# Fitting an antibody to a mixed surface on a PPC domain

A surface that mixes charged and oily side chains poses two problems at once. A binder must cover the hydrophobic groups, yet any charge it shields from water needs a partner. The target here, a PPC domain-containing protein from Bdellovibrionota, presents such a surface to an antibody Fv.

Target sequence: MMQVQKGEKGWSVRLDIDEPLFGSLEKIAFENNWKSGFIWGLGALKNCELGFYHLHQKTYDRKMFKDEAELLALTGNLAMLEGKPFFHLHAVLGGSDFKCFGGHLFMADVAVTCELFFSEQNIPASRVDNPIIGLKHLDFCGIK

Starting design: VH: DVQLQESGPGLVKPSQSLSLTCTVTGYVVFSIIEYNWIRQFPGNKLEWMGYIEPEGAKQYNPSLKSRISITRDTSKNQFFLQLNSVTTEDTATYYCAITQGYDQYWGQGTLVTVSA VL: DIVLTQSPTIMSVSPGEKVTLTCSASSSVDDSYMYWYQQKPGSSPKVWIYSASKLASGVPARFSGSGSGTSYSLTISSMEAEDAASYFCLQRDNGKSTFGGGTKLELK

This is the structural model for those sequences.
């Protein structure tokens, strides 16, 4: 069972074995009314789908890494996308051969434990179209 | 309890554009990761046409890449298919579908006939 | 392009019999991206098996999936009437999906 605790300087999160990373974070964000902020952490993940964005083609390469890997660094942010919390996450992973790999993270399950910290930002943040890059980027307009 | 509904003209003339709308309704607990269009030809063969991701990245079937456009209206929970320069070979049932984690939700499909 | 071949196009099976449906790929497919869909007449396809061997939610335990590389199978341990449907395999390569031609499974 995951554990979520609010502290003075942010939120501590432990996700447990076999829990879906994004689904768990989205549930936590919904239940605790998270709207914007920054997240980071470490642990171990499996079934990681990673991406590399090709700017010219405006497409992602995608690759699934099924095996357990050390989550050496997870970094990301939360902003509102179409009225819902959306996590934009990147990961650096370590294999059993101690080589690192990483990228944009589309999906993952917890392999052992995943230990995260979330820092709420008290400004509205959303994602809006940037036609130059073909992606929605982080936007801070709409305060008041 | 997510539901998808395709809408648009059921009849399109050759050389014109086919335009369809998918409306997503119901409560969505987890984020949608892909908004897909799929079609099924007479004879039941299925063809994945393409998708758009929530952040805007797209992927198309190479056989359609010169003719297809998938877009979203972020304010209305809708996404769209445009297929240009259609021929009678584009006659099919068109489905929209969304992906959430390992789950997929499909619309009921809409028949589009391309005929003079 | 990876081509997925499903043969036969139609298979008739008696109740209680074991069923094996096959999907052959023209080149090696990542089993993490191998799917099976079930489609009944008048309905849209449903994901039935994902990651080659994982059952989608609500799929009866009599179903299983297996395979690697270029050869994949969907197995029903004991055919039931509700299993009569068309079954399609799908593979995904760098975000691009390809369906097999399908096998219609009929109850004898």
């Amino acid at each position: 069972m995951m554990q979520v605790q609010k502290g003075e300087k942010g939120w501590s999160v432990r996700l447990d074995i076999d829990e879906p990373l994004f689904g768990s974070l989205e549930k936590i964000a919904f239940e605790n009314n998270w709207k914007s902020g920054f997240i980071w952490g470490l642990g171990a993940l499996k079934n990681c789908e990673l991406g590399f964005y090709h700017l010219h083609q405006k497409t992602y390469d995608r690759k699934m890494f099924k095996d357990e890997a050390e989550l050496l660094a997870l970094t990301g942010n939360l902003a509102m996308l179409e009225g819902k919390p959306f996590f934009h996450l990147h990961a650096v992973l370590g294999g059993s051969d101690f080589k690192c790999f990483g990228g944009h993270l589309f999906m993952a399950d917890v392999a052992v434990t995943c230990e995260l910290f979330f820092s709420e930002q008290n400004i509205p943040a959303s994602r809006v179209d940037n036609p130059i890059i073909g992606l929605k980027h982080l936007d801070f307009c709409g305060i008041k | 309890d997510v539901q998808l509904q395709e809408s648009g003209p059921g009849l399109v003339k050759p050389s014109q554009s086919l335009s369809l709308t998918c409306t997503v309704t119901g409560y969505v607990v987890f984020s949608i990761i892909e908004y897909n269009w799929i079609r099924q030809f007479p004879g039941n063969k299925l063809e994945w046409m393409g998708y758009i991701e929530p952040e805007g990245a797209k992927q198309y079937n190479p056989s359609l890449k010169s003719r297809i456009s998938i877009t979203r209206d972020t304010s209305k929970n809708q996404f769209f298919l445009q297929l240009n320069s259609v021929t009678t070979e584009d006659t099919a049932t068109y489905y929209c579908a969304i992906t959430q984690g390992y789950d997929q939700y499909w619309g009921q499909g809409t028949l589009v006939t391309v005929s003079a | 392009d990876i081509v997925l071949t499903q043969s036969p196009t139609i298979m008739s099976v008696s109740p209680g019999e074991k069923v094996t449906l096959t999907c052959s790929a023209s080149s090696s497919v990542d089993d993490s991206y191998m799917y099976w869909y079930q489609q009944k007449p008048g309905s849209s396809p449903k994901v039935w098996i994902y990651s080659a061997s994982k059952l989608a939610s609500g799929v009866p335990a009599r179903f299983s999936g297996s395979g690697s590389g270029t050869s994949y199978s969907l197995t029903i341990s004991s055919m039931e009437a509700e299993d009569a449907a068309s079954y399609f395999c799908l593979q995904r390569d760098n975000g691009k999906s390809t369906f097999g031609g399908g096998t219609k499974l009929e109850l004898k």

Structures and binding changes alike are computed, not measured in the laboratory. Numbering is sequential along each chain. Binder residues are marked heavy or light, and unmarked residues belong to the target. Each trial is compared with the reference, the best design so far.

## Trial 1

The edits are heavy Y27F and G101L with light Y33F and N94F. Heavy Tyr27 in CDR-H1 rests on target Phe30, and heavy Gly101 in CDR-H3 grazes Met107. Light Tyr33 in CDR-L1 hydrogen-bonds to Glu49 and the Met64 backbone, as light Asn94 in CDR-L3 does to Asp61 and the Arg62 backbone.

It would seem that these edits leave predicted affinity far lower. Neither new heavy residue holds a contact, and the light phenylalanines pack without hydrogen bonding. Shedding several polar contacts together may be the cost.

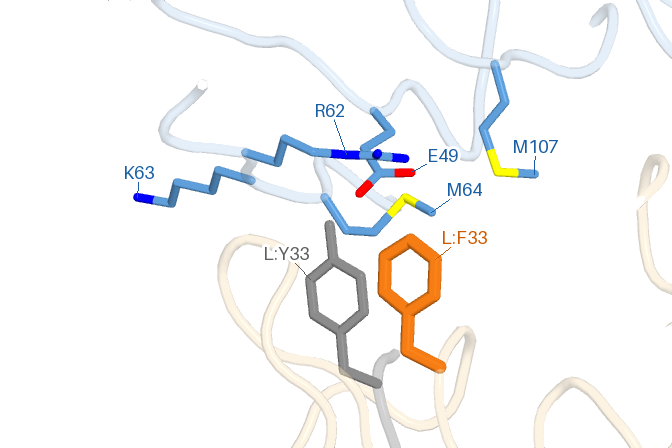
Light Y33F is shown near Glu49 and Met64, with the old side chain gray, the new one orange and target residues blue. Throughout, dashed lines are the polar contacts of just the one model drawn; the text follows the consensus of the predictions, so the two can differ.

## Trial 2

Light D31N and S32R alter CDR-L1, where light Asp31 forms a salt bridge with Lys66 and light Ser32 lies against Met64 and Lys66.

If the pair is applied, predicted binding falls sharply. The complex cannot be modelled with confidence, so the new contacts are unknown. Removing an acid and adding a base beside a lysine plausibly turns attraction into repulsion.

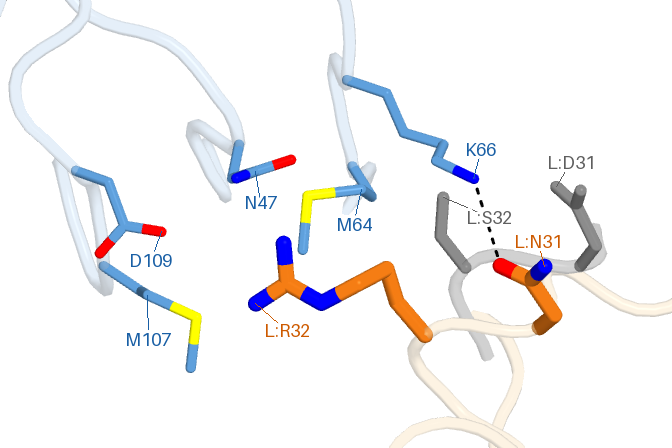
Light S32R and D31N are shown with Met64 and Lys66.

## Trial 3

Light S32T and Y33H change the two residues that pack against Met64, the second of which also bonds to Glu49.

This variant's predicted binding underperforms the reference. The threonine keeps the serine's contacts, and the histidine still bonds to Glu49 but not to the Met64 backbone. Heavy Tyr102 also loses a hydrogen bond to Asp109, so the cause is hard to place.

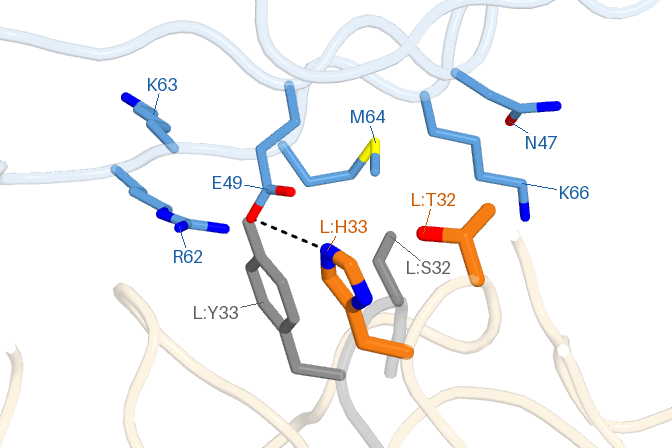
Light Y33H and S32T are shown with Glu49, Met64 and Lys66.

## Trial 4

Light N94E replaces the amide that bonds to Asp61 and the Arg62 backbone.

Engineered into the reference, it loosens predicted binding. The glutamate finds no lasting contact, perhaps because it cannot donate hydrogen bonds and shares the charge of Asp61.

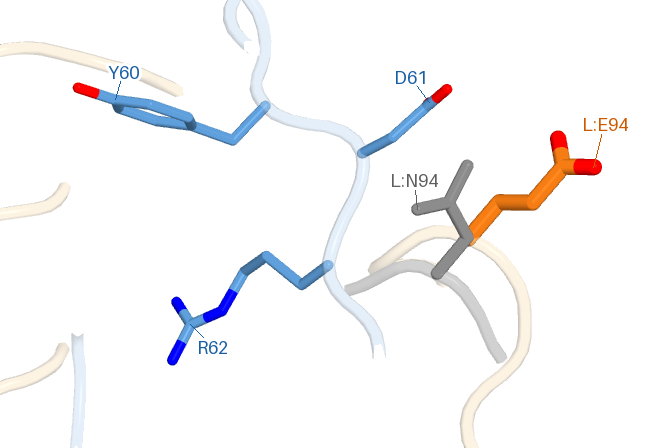
Light N94E is shown with Tyr60, Asp61 and Arg62.

## Trial 5

Heavy G56F adds a ring in CDR-H2, where the glycine only brushes Gly134 and Leu135.

Once it is introduced, the design is predicted to bind more tightly and becomes the reference. The ring packs on Asp129 and Lys136, while CDR-H1 gains contacts with Gly23, Glu26 and Leu81. The benefit may come from added surface or from that reseating.

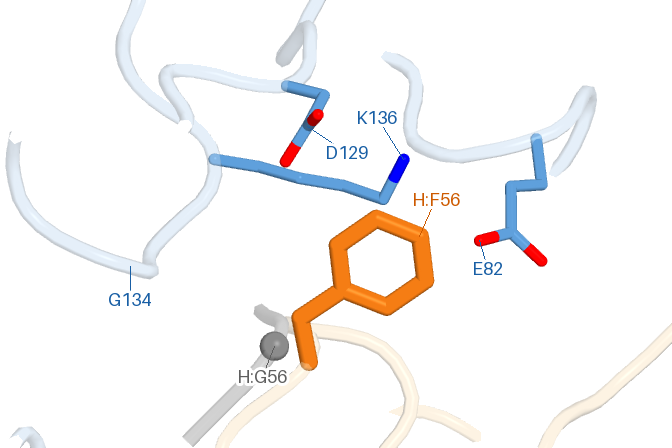
Heavy G56F is shown with Asp129, Gly134 and Lys136.

## Trial 6

Heavy Y27W and I32S alter CDR-H1. Heavy Tyr27 now just reaches Glu26, and heavy Ile32 packs on Phe22.

In essence, the pair pushes predicted binding downward. The tryptophan makes only glancing contact, and the serine still meets Phe22 but probably covers less of it. Heavy Thr74, in the framework, also loses a hydrogen bond to Glu82.

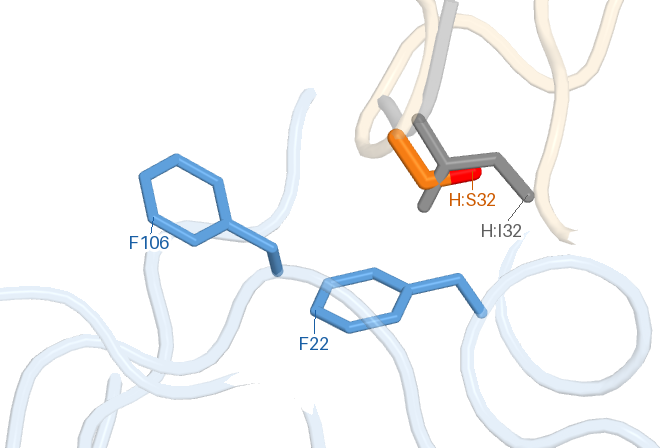
Heavy I32S is shown with Phe22 and Phe106.

## Trial 7

Heavy V29T, E55L and F56G come with light S32A. Heavy Val29 touches Phe22, Gly23 and Glu26, and heavy Glu55 lies on Phe86 while pairing with Arg127. Heavy Phe56 covers Asp129 and Lys136, and light Ser32 touches Met64.

It would seem that the set leaves predicted affinity higher, and it becomes the reference. The leucine packs on Phe86 and Arg127 and keeps a backbone hydrogen bond with Lys136. The threonine retains only Phe22, the alanine meets Met64 and Lys66, and the ring at heavy 56 proves dispensable. Leucine may suit the aromatic neighbor better than an acid, though no edit is isolated here.

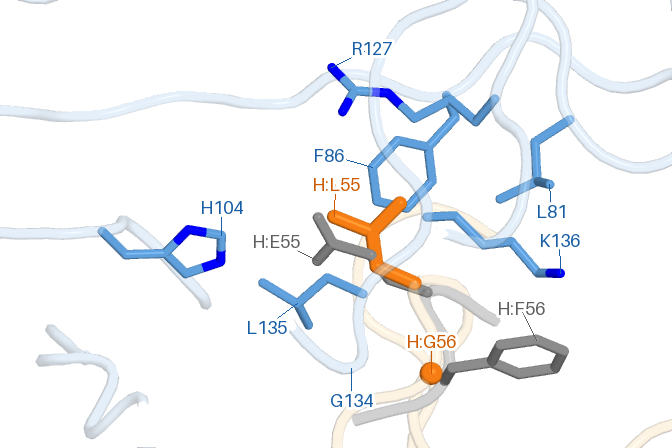
Heavy E55L and F56G are shown with Phe86, Arg127 and Lys136.

## Trial 8

Heavy I32Q and E34D alter CDR-H1. Heavy Ile32 packs on Phe22, while heavy Glu34 pairs with Arg62 but sits near the like-charged Glu49.

If both are applied, predicted binding goes up, and the variant becomes the reference. The glutamine spans Phe22 and Met107, and the shorter aspartate keeps the salt bridge while clearing Glu49. Wider packing and reduced repulsion could each contribute.

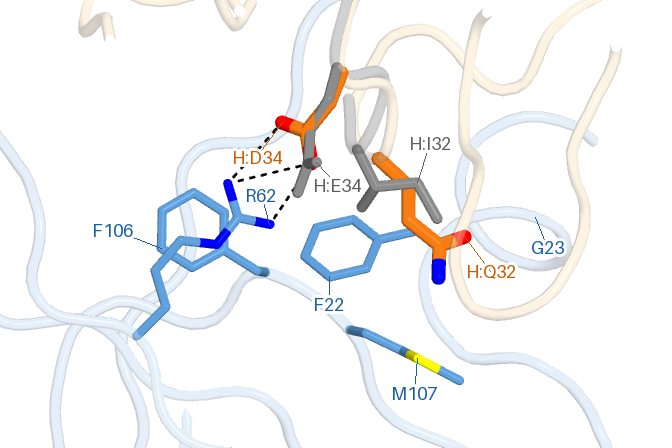
Heavy I32Q and E34D are shown with Phe22, Arg62 and Met107.

## Trial 9

The edits are heavy F30L, S31R and E53F with light D31E. Heavy Phe30 packs on Leu81, Lys84 and Phe86, and heavy Ser31 bonds to Glu26 and the Phe87 backbone. Heavy Glu53 skims Tyr60, Phe106 and Leu135, and light Asp31 pairs with Lys66.

The variant's modelled binding underperforms the reference. The Lys66 bridge survives and heavy Phe53 gains aromatic contacts, but the leucine touches only Glu26 and the arginine only Phe86. Disrupting the close fit of CDR-H1 probably outweighs the gain.

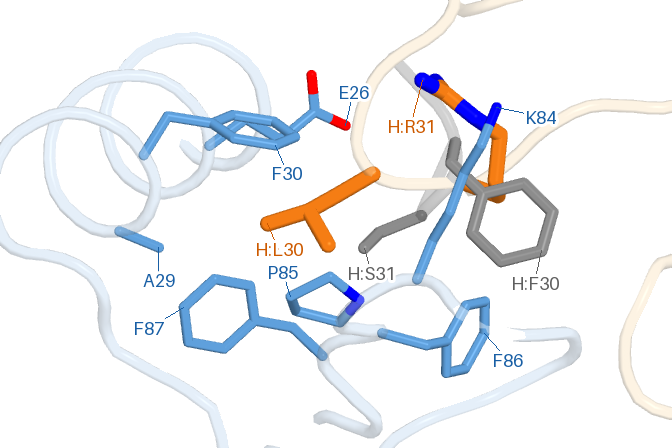
Heavy S31R and F30L are shown with Glu26, Lys84, Phe86 and Phe87.

## Trial 10

Light Y33I replaces the tyrosine that packs on Glu49, Lys63 and Met64 and hydrogen-bonds to Glu49 and the Met64 backbone.

Engineered into the reference, it preserves predicted binding and is not adopted. The isoleucine touches only Met64, so the tyrosine's hydrogen bonds appear to add little here, perhaps because water serves their partners equally well.

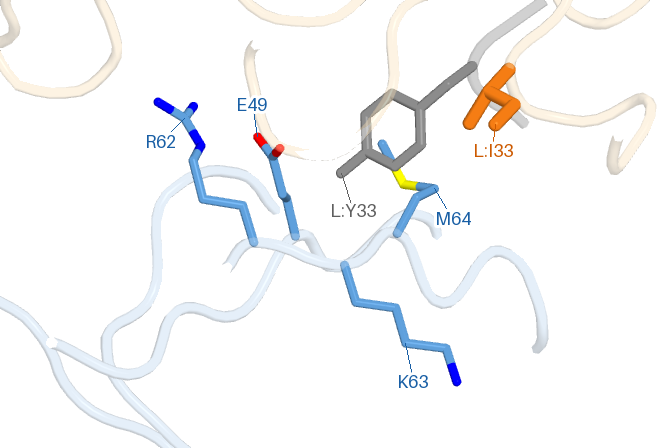
Light Y33I is shown with Glu49, Lys63 and Met64.

## Trial 11

Light A32G and Y33V shrink both the alanine lying on Met64 and Lys66 and the tyrosine spanning Glu49, Lys63 and Met64.

Once they are introduced, predicted binding is neither tighter nor weaker, and the reference stands. The glycine makes scant contact, while the valine stays on Met64. Modest hydrophobic cover of this methionine seems sufficient.

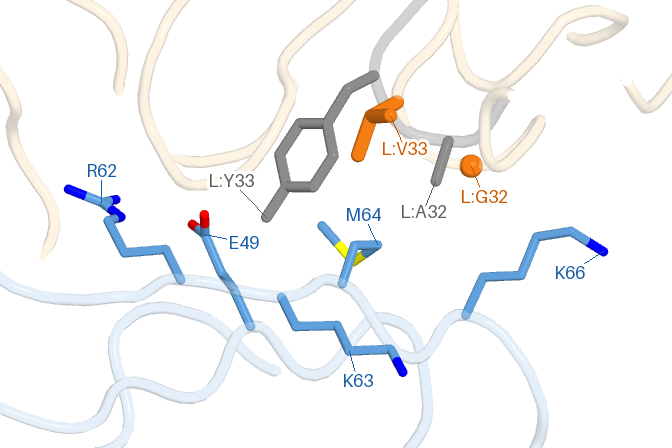
Light Y33V and A32G are shown with Glu49, Met64 and Lys66.

## Trial 12

Heavy L55D puts an acid in place of the leucine packed on Phe86 and Arg127.

In essence, it pushes predicted binding downward. The aspartate keeps the backbone bond with Lys136 and touches Leu135, but leaves both former packing partners and forms no salt bridge. This single edit suggests that hydrophobic bulk matters here.

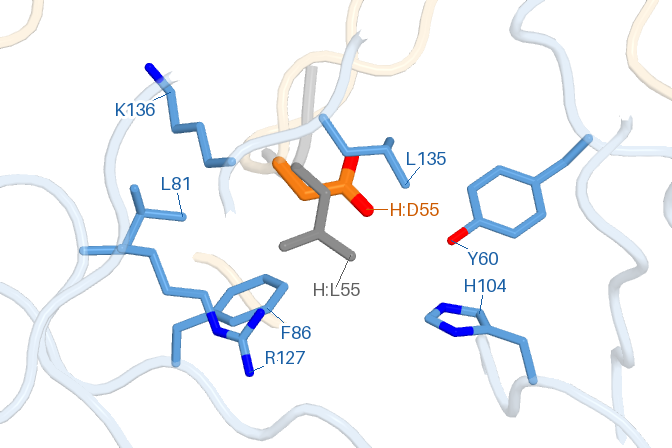
Heavy L55D is shown with Phe86, Arg127, Leu135 and Lys136.

## Trial 13

Heavy Q32W and L55E replace the glutamine on Phe22 and Met107 and the leucine on Phe86 and Arg127.

It would seem that the pair leaves predicted affinity far lower. The glutamate regains the Arg127 salt bridge, but the tryptophan trades both of the glutamine's partners for Phe106. Neighboring CDR-H1 residues lose contacts too, suggesting that the bulky ring displaces the loop.

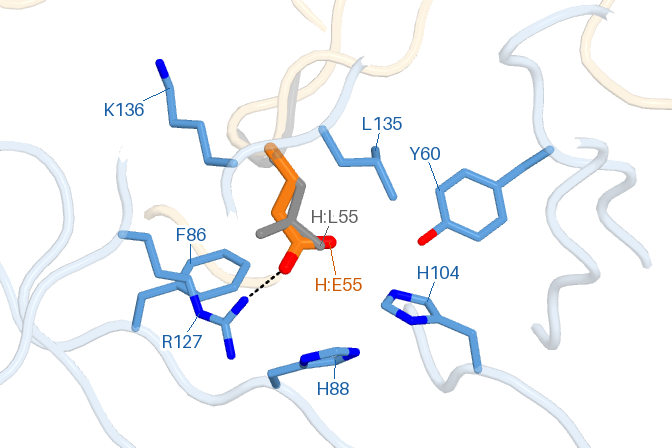
Heavy L55E is shown with Phe86, Arg127 and Lys136.

## Trial 14

Heavy Y102W enlarges the CDR-H3 ring that lies on Asn47, Met64 and Met107.

If it is applied, predicted binding stays flat, and the tyrosine is kept. The tryptophan meets the same residues, so its extra area apparently finds nothing more to cover.

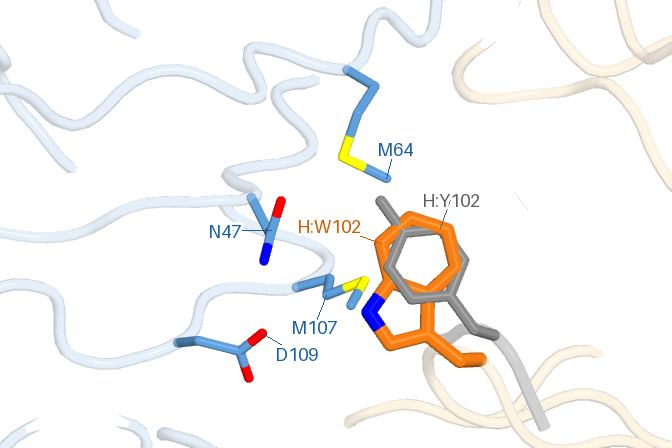
Heavy Y102W is shown with Asn47, Met64 and Met107.

## Trial 15

Heavy F30P, D34E and L55E accompany light A32S. Heavy Phe30 packs around Leu81 and bonds to Glu26 through its backbone. Heavy Asp34 pairs with Arg62, heavy Leu55 covers Phe86 and Arg127, and light Ala32 meets Met64 and Lys66.

This variant's predicted binding underperforms the reference by a wide margin. Both glutamates form salt bridges, but the serine loses Lys66, and the proline loses Leu81 and the Glu26 bond. Proline lacks a backbone NH and may distort the loop, although the other edits could share the cost.

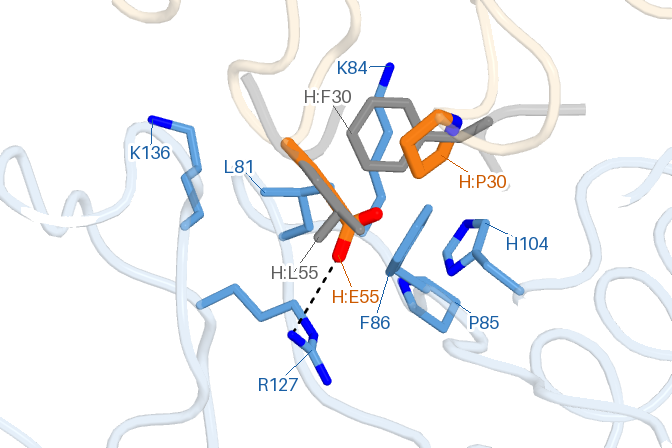
Heavy L55E and F30P are shown with Leu81, Lys84, Phe86 and Arg127.

## Trial 16

Heavy S31F and E53H come with light D30E and Y33S. Heavy Ser31 nestles among Phe22, Phe86 and Phe87 and bonds to Glu26. Heavy Glu53 and light Asp30 make only marginal contact, and light Tyr33 spans Glu49, Lys63 and Met64.

Engineered into the reference, the set greatly loosens predicted binding. Heavy Phe31 lies on Phe22, Gly23 and Glu26 without hydrogen bonds, the histidine meets Phe86 and Phe106, and neither new light residue holds a contact. A ring is probably too large for the serine's niche, and uncovering Met64 may add to the loss.

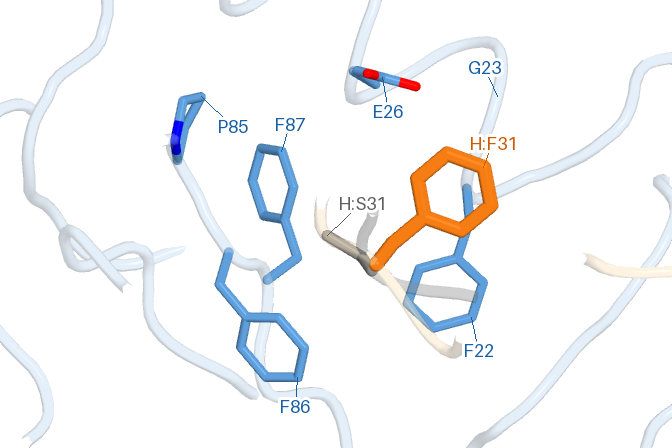
Heavy S31F is shown with Phe22, Glu26, Phe86 and Phe87.

## Trial 17

Light N94E is tried on the present reference, where the asparagine still bonds to Asp61 and the Arg62 backbone.

Once it is introduced, predicted binding is about the same, and the reference stands. The glutamate again holds no contact. The contacts do not explain why this costs less than in trial 4; the asparagine's value seems to depend on the rest of the interface.

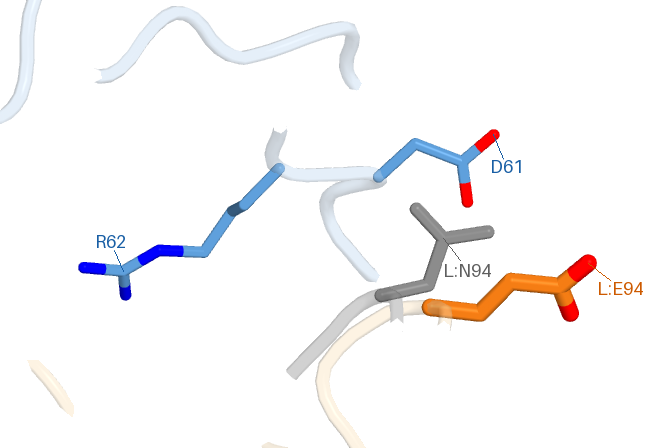
Light N94E is shown with Asp61 and Arg62.

## What the target wants

The best design is that of trial 8, predicted to bind far better than the start. It carries heavy V29T, I32Q, E34D and E55L and light S32A.

Final design: VH: DVQLQESGPGLVKPSQSLSLTCTVTGYVTFSQIDYNWIRQFPGNKLEWMGYIEPLGAKQYNPSLKSRISITRDTSKNQFFLQLNSVTTEDTATYYCAITQGYDQYWGQGTLVTVSA VL: DIVLTQSPTIMSVSPGEKVTLTCSASSSVDDAYMYWYQQKPGSSPKVWIYSASKLASGVPARFSGSGSGTSYSLTISSMEAEDAASYFCLQRDNGKSTFGGGTKLELK

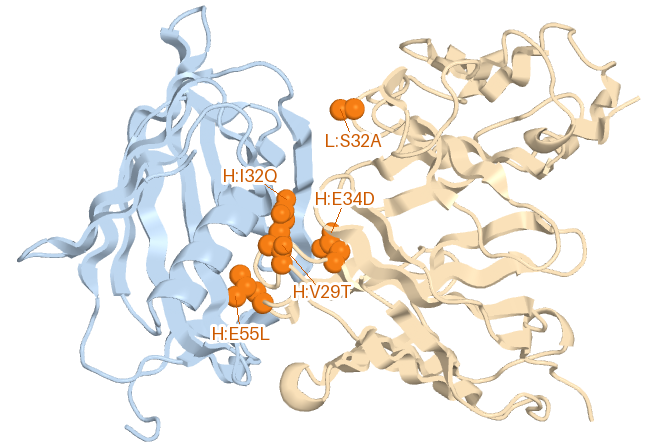
The final complex is shown with the target pale blue, the binder pale orange and side chains that differ from the start as orange spheres.

The predictions favor a close fit of CDR-H1 and CDR-H2 around Phe22, Glu26 and Phe86. That means phenylalanine at heavy 30, a small hydrogen-bonding serine at heavy 31, glutamine at heavy 32 and a hydrophobic leucine at heavy 55, although only the last position is tested alone. They also favor short acids at heavy 34 and light 31, facing Arg62 and Lys66.

The modelled interface is more tolerant around Met64, accepting tyrosine, isoleucine or valine at light 33 and either tyrosine or tryptophan at heavy 102. Asparagine is the safer choice at light 94. The predictions argue against an acid at heavy 55, even one that can pair with Arg127. On the weaker evidence of combined edits, they also disfavor bulky residues at heavy 31, tryptophan at heavy 32, proline at heavy 30 and positive charge beside Lys66.